Side-chain swaps in a minibinder against Streptomyces phospholipase A2

The target was phospholipase A2 from Streptomyces.

Target sequence: MRLHARRRAASRFLIGLTLCGSFLISALPSAAPAAASDAAPRAASGSTQARHTHQVRERADFLMARTYRQFPTYAQQHEKPFDWTTDGCSPPTPRPWAKVFHDACVIHDFGYRNYGGEGLRLDPTEARRKTIDDRLLEEMLRICRDQPNALPDCPGAARTMYQVVRQFGSTAFHVG

Starting minibinder: MSKNREMEYGGIKITLESLLEAARKQNKLDGMSEEKAKEHEAFVRKFFEEYIKPKEEDEKAAQ

Predicted starting complex, target first:
């Protein structure tokens, strides 16, 4: 399934537009009682958008807390406005590791693609990236406990994948 | 030999040396005992050598 184009297009064009409107302290006037134009647009663009973003982030937080067994049920609903695209565990992940850890990688992709610096930009900070990476390790270790014979040294494989995203993942997350 | 091996993640090239440095840093941050950290580093080295082929040798062999 090729859904990657939507994410890229959305992130490119949203960044530039929000800055232009905020410069209008132009007060003036339009304080007329029905001059809803100034009150309505500024109220709508300021407090309503911030409240909406906060609510969307809280929902993403709930989704990120689901286990690898629970998350697929939510992902199948394709709840708006989230980006649900995923590459699973991408190369250079060995194929046996990619199969075993697939559902943990899907949660990690959701975290990067919705909190990161492209798309919705719910929290594009290093602190958030660490939380998303820690959740990946937690779910991979849960898989190892639930499937103790799935890989030789399953916890070692999980930790190796975690170290890669911790040290090299900031570019893919687009901190900013 | 290991100098010629690289893997790529998110457009970043990763050598064995940089991967081991990442592992040591994160294991220390996580409070892993020195004995367990050395065991994990050995796993990382074995993984890298097993799955990441030398770039120069791989390119020449592909001809």
């Amino acid at each position: 399934m090729r859904l990657h184009a939507r994410r890229r297009a959305a992130s490119r064009f949203l960044i530039g537009l929000t800055l232009c409107g905020s410069f209008l302290i132009s007060a003036l006037p339009s304080a007329a009682p029905a001059a809803a134009s100034d009150a309505a647009p500024r109220a709508a663009s300021g407090s309503t958008q911030a409240r909406h973003t906060h609510q969307v982030r809280e929902r993403a937080d709930f989704l990120m807390a689901r286990t690898y067994r629970q998350f697929p049920t939510y992902a199948q609903q394709h709840e708006k406005p989230f980006d649900w695209t995923t590459d699973g565990c991408s190369p250079p992940t060995p194929r046996p590791w990619a199969k075993v850890f697939h559902d943990a990688c899907v949660i990690h992709d959701f975290g990067y693609r919705n909190y990161g610096g492209e798309g919705l930009r719910l929290d594009p900070t290093e602190a958030r990236r660490k939380t998303i990476d820690d959740r990946l390790l937690e779910e991979m270790l849960r898989i190892c406990r639930d499937q103790p014979n799935a890989l030789p040294d399953c916890p070692g494989a999980a930790r190796t994948m975690y170290q890669v995203v911790r040290q090299f993942g900031s570019t893919a997350f687009h901190v900013g | 030999m290991s100098k010629n091996r690289e893997m790529e993640y998110g457009g970043i090239k990763i050598t064995l040396e940089s991967l081991l440095e990442a592992a040591r840093k994160q294991n220390k941050l996580d409070g892993m005992s020195e004995e367990k950290a050395k065991e994990h580093e050995a796993f990382v080295r074995k993984f890298f050598e097993e799955y990441i082929k030398p770039k120069e040798e791989d390119e020449k062999a592909a001809q």

All structures and binding outcomes described here were estimated by computation, and none has been measured.

1. Swapping the binder's Tyr9 to Gln greatly reduced predicted binding. From the first strand, the tyrosine had rested against the target's Val164, Val165, Phe168 and Gly169, a largely nonpolar patch of helix. The variant could not be placed reliably on the target. A flexible, polar amide was probably a poor substitute for a broad ring on this surface, and the starting design remained the incumbent.

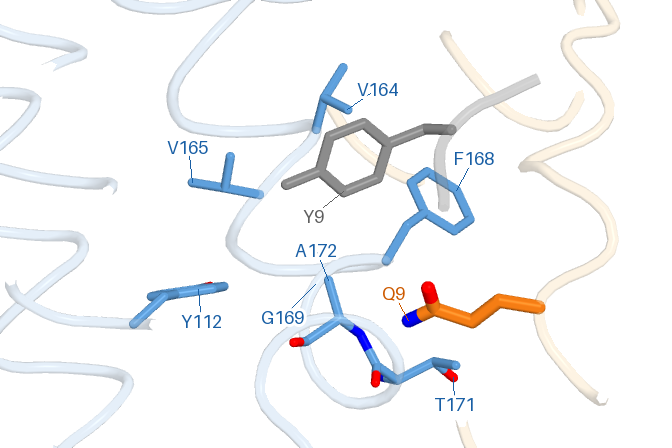
Tyr9 to Gln, overlaid on the earlier pose near the target's Val164, Val165, Phe168 and Gly169, with the old side chain gray, the new one orange and target residues blue. Dashes in these pictures mark polar contacts in a single prediction; a bond that most other predictions lack is treated as absent in the text.

2. With Ile12 changed to Leu, the binder was predicted to bind more weakly. The isoleucine, on the second strand, had packed against the target's Phe168, whereas leucine only grazed Phe168 and Thr171. The two side chains are isomers, so shape seems to have mattered: isoleucine branches nearer the backbone, which also suits a strand. Ile12 was retained.

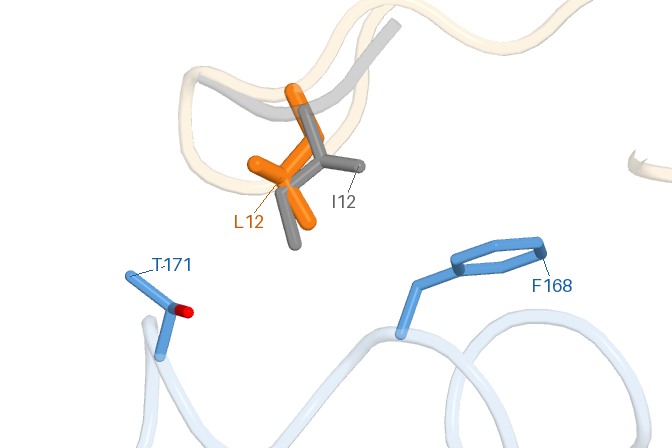
Ile12 to Leu, beside the target's Phe168 and Thr171.

3. The Tyr9 to Ile variant ranked far worse than the incumbent. No dependable model of the complex emerged, although isoleucine is hydrophobic and at home in strands. Taken with the glutamine result, this suggested that the target's surface from Val164 to Gly169 called for the reach and flat face of a ring as well as nonpolar character.

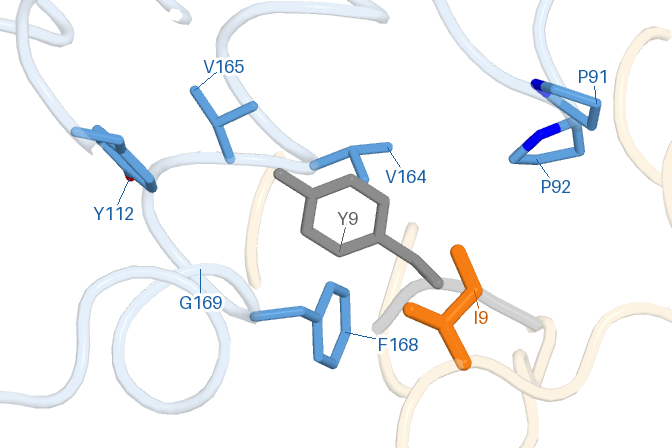
Tyr9 to Ile, overlaid on the earlier pose near the target's Pro92, Val164, Val165 and Phe168.

4. Ser18 to Glu and Lys46 to Pro, made together, sharply lowered predicted affinity. Ser18, in the first helix, had only brushed the target's Phe168, and Lys46, in the second, had no consistent contact. The variant's position on the target was uncertain. Proline may have distorted the helix carrying the binder's Phe43 and Phe47, but the two effects could not be separated, and neither swap was kept.

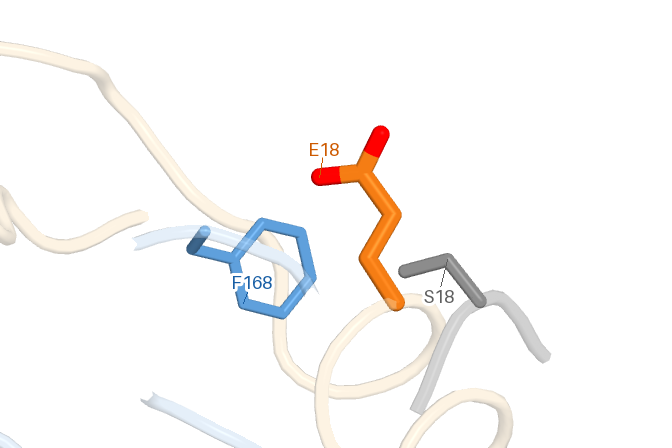
Ser18 to Glu, one swap of the pair, near the target's Phe168.

5. Predicted binding fell steeply when Ile14 was swapped to Arg. This second-strand isoleucine had lain against the target's Phe168 along with the binder's Ile12, and without it no reliable complex was obtained. Arginine can stack on aromatic rings, but here its length and charge probably disrupted a compact nonpolar cluster.

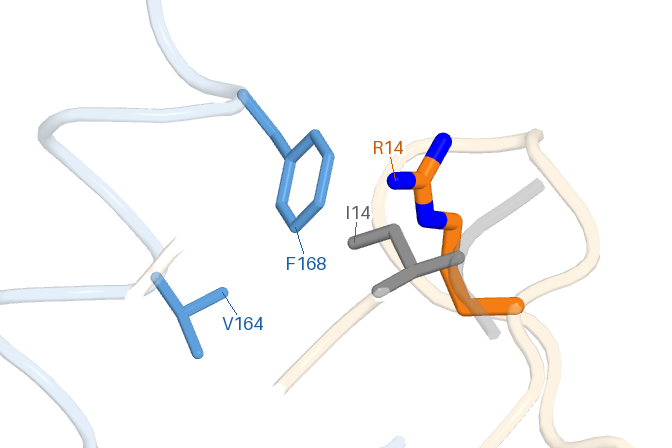
Ile14 to Arg, near the target's Val164 and Phe168.

6. The swap of Lys25 to Glu ranked worse than the incumbent. In the first helix, lysine had made only slight contact with the target's Gln167, and glutamate packed against it more fully. Elsewhere, the binder's His40 gained a hydrogen bond to the target's Thr160 but lost its packing on Gly156 and Thr160. The charge reversal may have shifted the helices unfavorably despite the closer local contact, and Lys25 stayed.

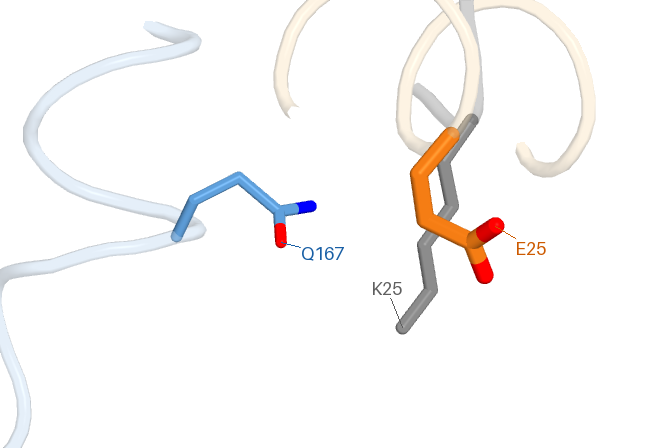
Lys25 to Glu, next to the target's Gln167.

7. Changing Leu19 to Phe gave a binder predicted to bind much more weakly. From the first helix, leucine had just reached the target's Val164, while the ring pressed against Thr160, Gln163, Val164 and Phe168. However, the binder's Gln26, Asp30 and His40 lost their packing on the target's Tyr162, Arg159 and Gly156, respectively. The larger side chain appeared to act as a wedge, making contacts at its neighbors' expense.

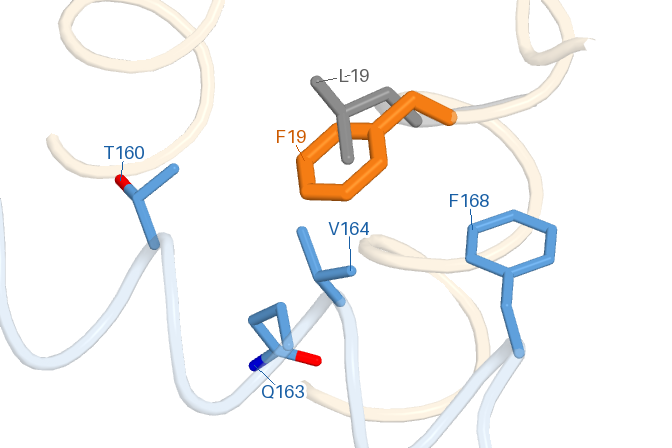
Leu19 to Phe, among the target's Thr160, Gln163, Val164 and Phe168.

8. For Ile14 to Ala, predicted affinity decreased greatly. The variant had no trustworthy placement, and a methyl group would be unlikely to replace isoleucine's contact with the target's Phe168. Since alanine adds neither charge nor bulk, the loss of nonpolar packing seemed costly in itself, a loss that arginine may also have incurred.

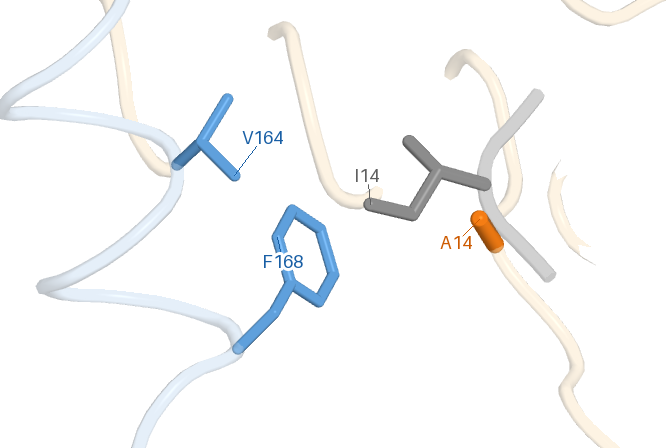
Ile14 to Ala, overlaid on the earlier pose near the target's Val164 and Phe168.

9. Replacing Lys25 with Asp severely reduced predicted binding. The lysine's light contact with the target's Gln167 hardly explained this, and the new complex was too uncertain to interpret. Both acidic swaps had now ranked below lysine, suggesting that negative charge was unwelcome here. Aspartate's shorter reach and poorer helix-forming tendency may have added to the cost.

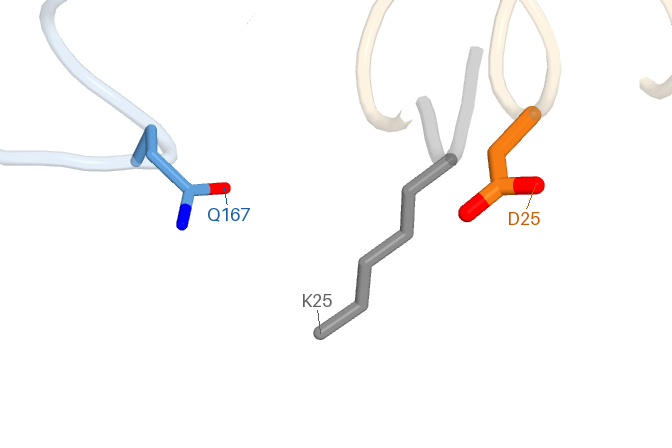
Lys25 to Asp, near the target's Gln167.

10. When Ser18 was swapped to Lys, predicted binding improved. Both residues merely skimmed the target's Phe168, so the contacts did not account for the gain. Lysine favors helices more than serine does and may have steadied the binder's first helix. This variant became the incumbent, and Lys18 was carried forward.

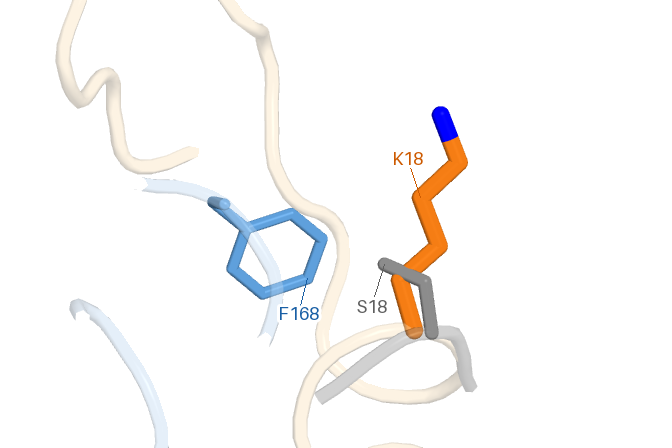
Ser18 to Lys, beside the target's Phe168.

11. A variant combining Leu19 to Ser with Ala22 to Leu ranked far worse than the new incumbent. Both sites lay in the first helix, where Leu19 had grazed the target's Val164 and Ala22 had sat against Gln167 and Phe168. No reliable arrangement was found for the complex. Serine may have weakened the binder's core, or leucine may have crowded a space suited to a methyl group, but neither swap was tested alone.

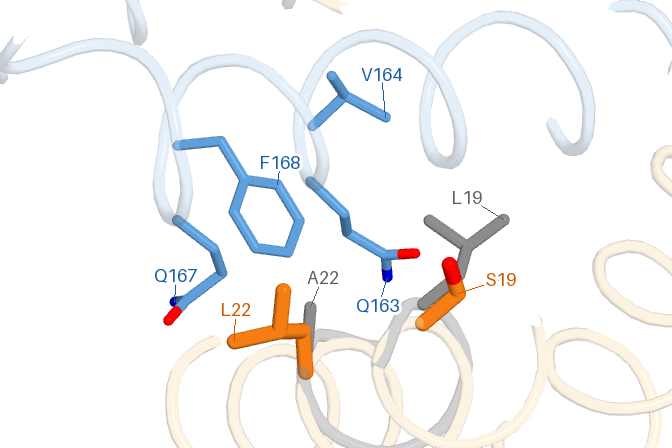
Leu19 to Ser and Ala22 to Leu, overlaid on the earlier pose near the target's Val164, Gln167 and Phe168.

12. With Gly10 swapped to Ala and Asn27 to Met, the binder was predicted to bind more tightly. In the loop between the strands, glycine had lightly touched the target's Thr171, and alanine extended this loose contact to Phe168 and Ala172. In the first helix, methionine gave up asparagine's hydrogen bonds to the target's Arg159 and Gln163 and only brushed Gln163. The binder's Asp30 also lost its salt bridge to Arg159. Meanwhile, the binder's Tyr9 gained packing on the target's Pro92, and its Ala23 and His40 on Gln163. Closer packing may have outweighed the lost polar bonds, though neither swap could be credited individually. Both passed into the incumbent.

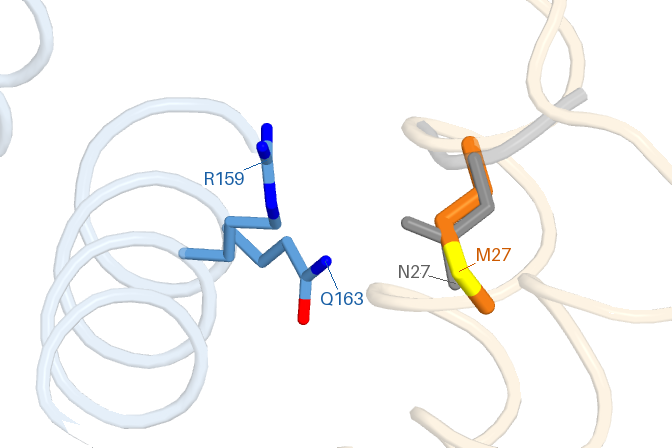
Asn27 to Met, one swap of the pair, near the target's Arg159 and Gln163.

13. Leu19 to Val together with Gln26 to Met caused a large drop in predicted affinity. Gln26, in the first helix, had packed on the target's Tyr162, Gln163 and Arg166 and hydrogen-bonded to Gln167, a bond methionine would be poorly equipped to keep. Valine is shorter and less suited to a helix than the leucine that had bordered the target's Val164. Either swap could have been responsible, and the variant offered no dependable structure to examine.

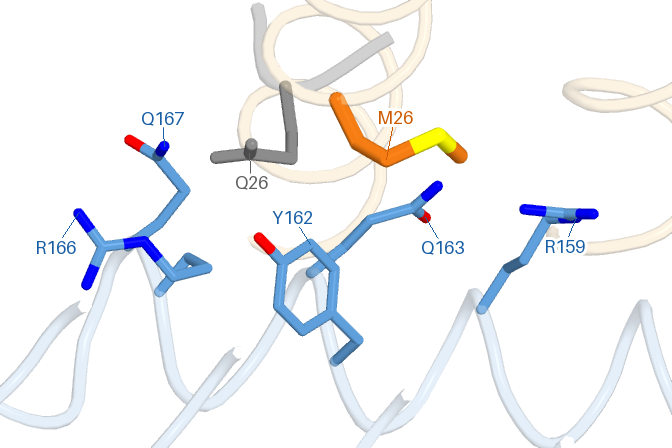
Gln26 to Met, one swap of the pair, overlaid on the earlier pose near the target's Tyr162, Gln163, Arg166 and Gln167.

14. The Ile14 to Tyr variant was predicted to bind far more weakly. Tyrosine still packed on the target's Phe168, but the binder's Ile12 lost its hold on that ring, and its Ala23 no longer packed on the target's Gln163. The added bulk probably displaced these neighbors. Alongside arginine and alanine, this pointed to a need for a nonpolar side chain of intermediate size, and Ile14 remained.

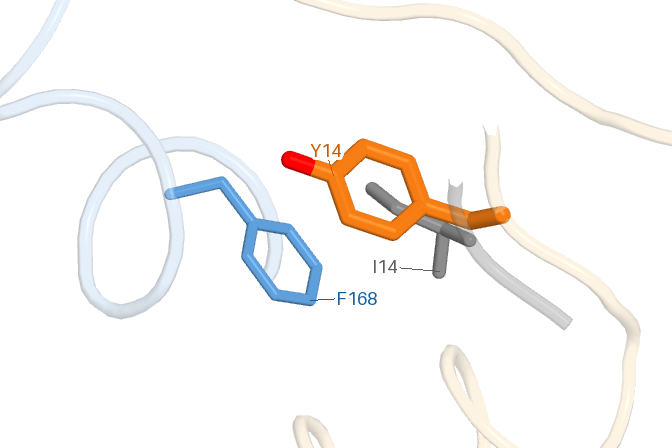
Ile14 to Tyr, against the target's Phe168.

15. Predicted binding was greatly reduced by the paired swaps Gln26 to Ala and Phe43 to Leu. Alanine removed the amide that had bonded to the target's Gln167, along with most of the side chain lying on Tyr162, Gln163 and Arg166. Leucine replaced a second-helix ring that had met the target's Trp97, Asp153, Gly156 and Ala157. With two contact sites trimmed at once, the complex could not be modelled reliably, and the loss could not be assigned to either.

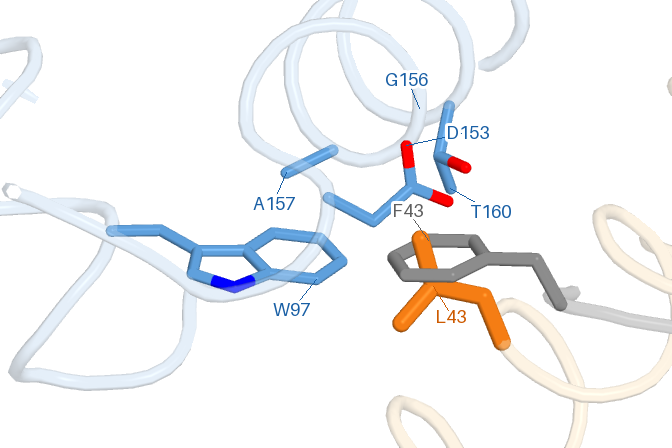
Phe43 to Leu, one swap of the pair, near the target's Trp97, Asp153, Gly156 and Ala157.

16. On its own, Phe43 to His ranked far worse than the incumbent. The variant had no convincing fit to the target, even though histidine retains a flat ring. That ring is smaller and more polar than phenylalanine's, and was probably less suited to lying against the target's Trp97 and the shallow helical surface at Gly156 and Ala157.

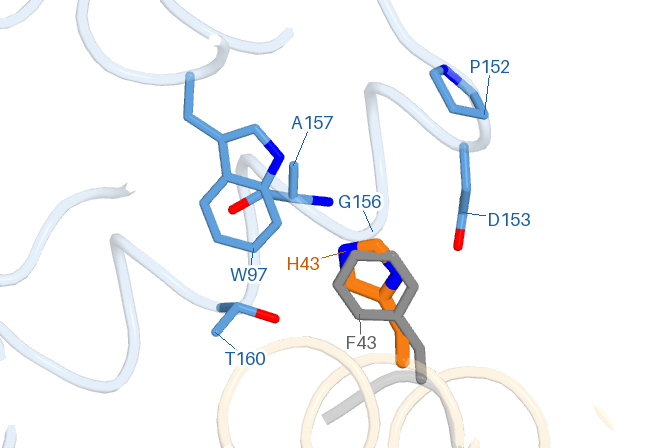
Phe43 to His, near the target's Trp97, Asp153, Gly156 and Ala157.

17. Swapping Ala61 to Lys left predicted binding essentially unchanged. Neither side chain, near the end of the second helix, made lasting contact with the target, which would explain why added length and charge mattered so little. The incumbent kept Ala61.

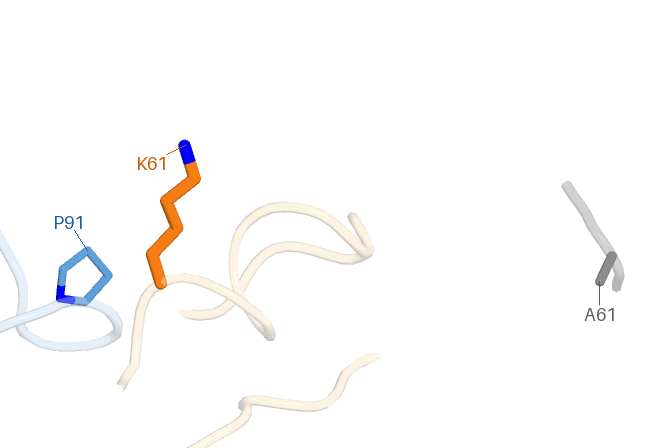
Ala61 to Lys, with the old binder overlaid on the new pose and the target's Pro91 shown.

18. With Pro54 changed to Glu, predicted affinity increased. The proline, in the second helix, had made no persistent contact. Glutamate packed on the target's Pro94 and Arg95, and formed both a salt bridge to Arg95 and a hydrogen bond to its backbone. The binder's Tyr9 gained packing on the target's Ser90, and its Phe47 on Thr93 and Ala157, while its Ala23 lost packing on Gln163. Charge pairing probably helped, as may the removal of a proline from the helix. This variant became the incumbent.

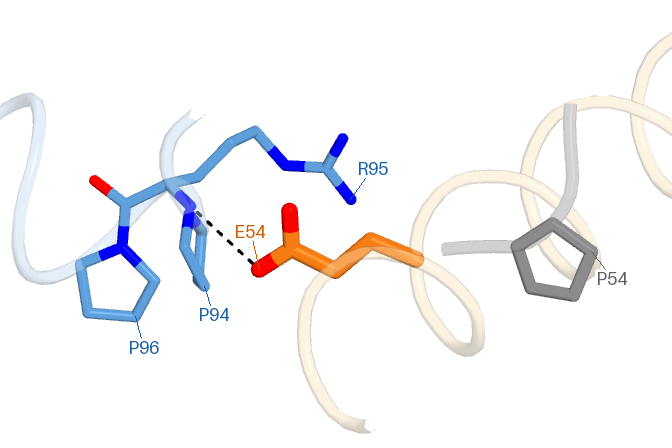
Pro54 to Glu, with the old binder overlaid on the new pose, beside the target's Pro94, Arg95 and Pro96.

The best design overall thus carried Gly10 to Ala, Ser18 to Lys, Asn27 to Met and Pro54 to Glu. It ranked far better than the starting design, and its interface was predicted with confidence.

Final minibinder: MSKNREMEYAGIKITLEKLLEAARKQMKLDGMSEEKAKEHEAFVRKFFEEYIKEKEEDEKAAQ

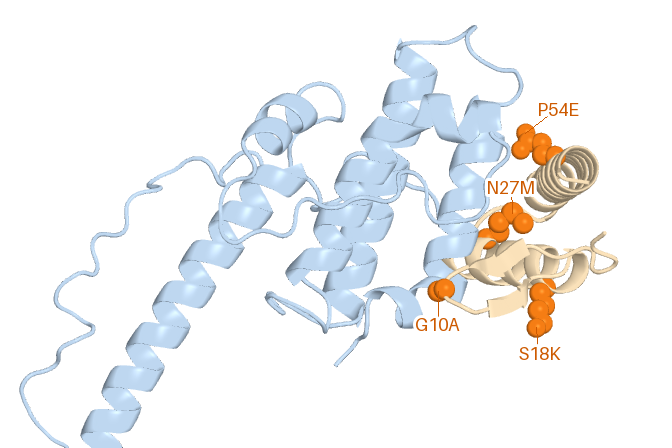
The final complex, with the target pale blue, the binder pale orange and the side chains that differ from the start as orange spheres.

Against this target, the predictions favored closely fitted nonpolar side chains around its Val164 and Phe168. The binder's Tyr9 covered that patch and reached the target's loop from Ser90 to Pro92, and its ring was preferred to both glutamine and isoleucine. The binder's Ile12, Ile14 and small Ala22 surrounded Phe168, with isoleucine preferred to every alternative tried at 12 and 14. A second patch, around the target's Trp97 and Ala157, took the binder's Phe43 and Phe47. A nonpolar ring was favored at 43, while Phe47 and Tyr51, both lying on the target's Pro94, were never varied.

Polar contacts flanked these patches. The binder's Gln26 and His40 hydrogen-bonded to the target's Gln167 and Gln163, respectively, although neither was tested alone. Its acidic Glu54 and Asp58 paired with the target's Arg95. Lysine was favored at binder positions 18 and 25, and Ala10 and Met27 were favored as a pair.

The predictions argued against ring-sized bulk at binder positions 14 and 19, a very small or charged residue at 14, an acid at 25 and proline within the second helix. Above all, they favored side chains that filled their own space while leaving their neighbors' packing intact.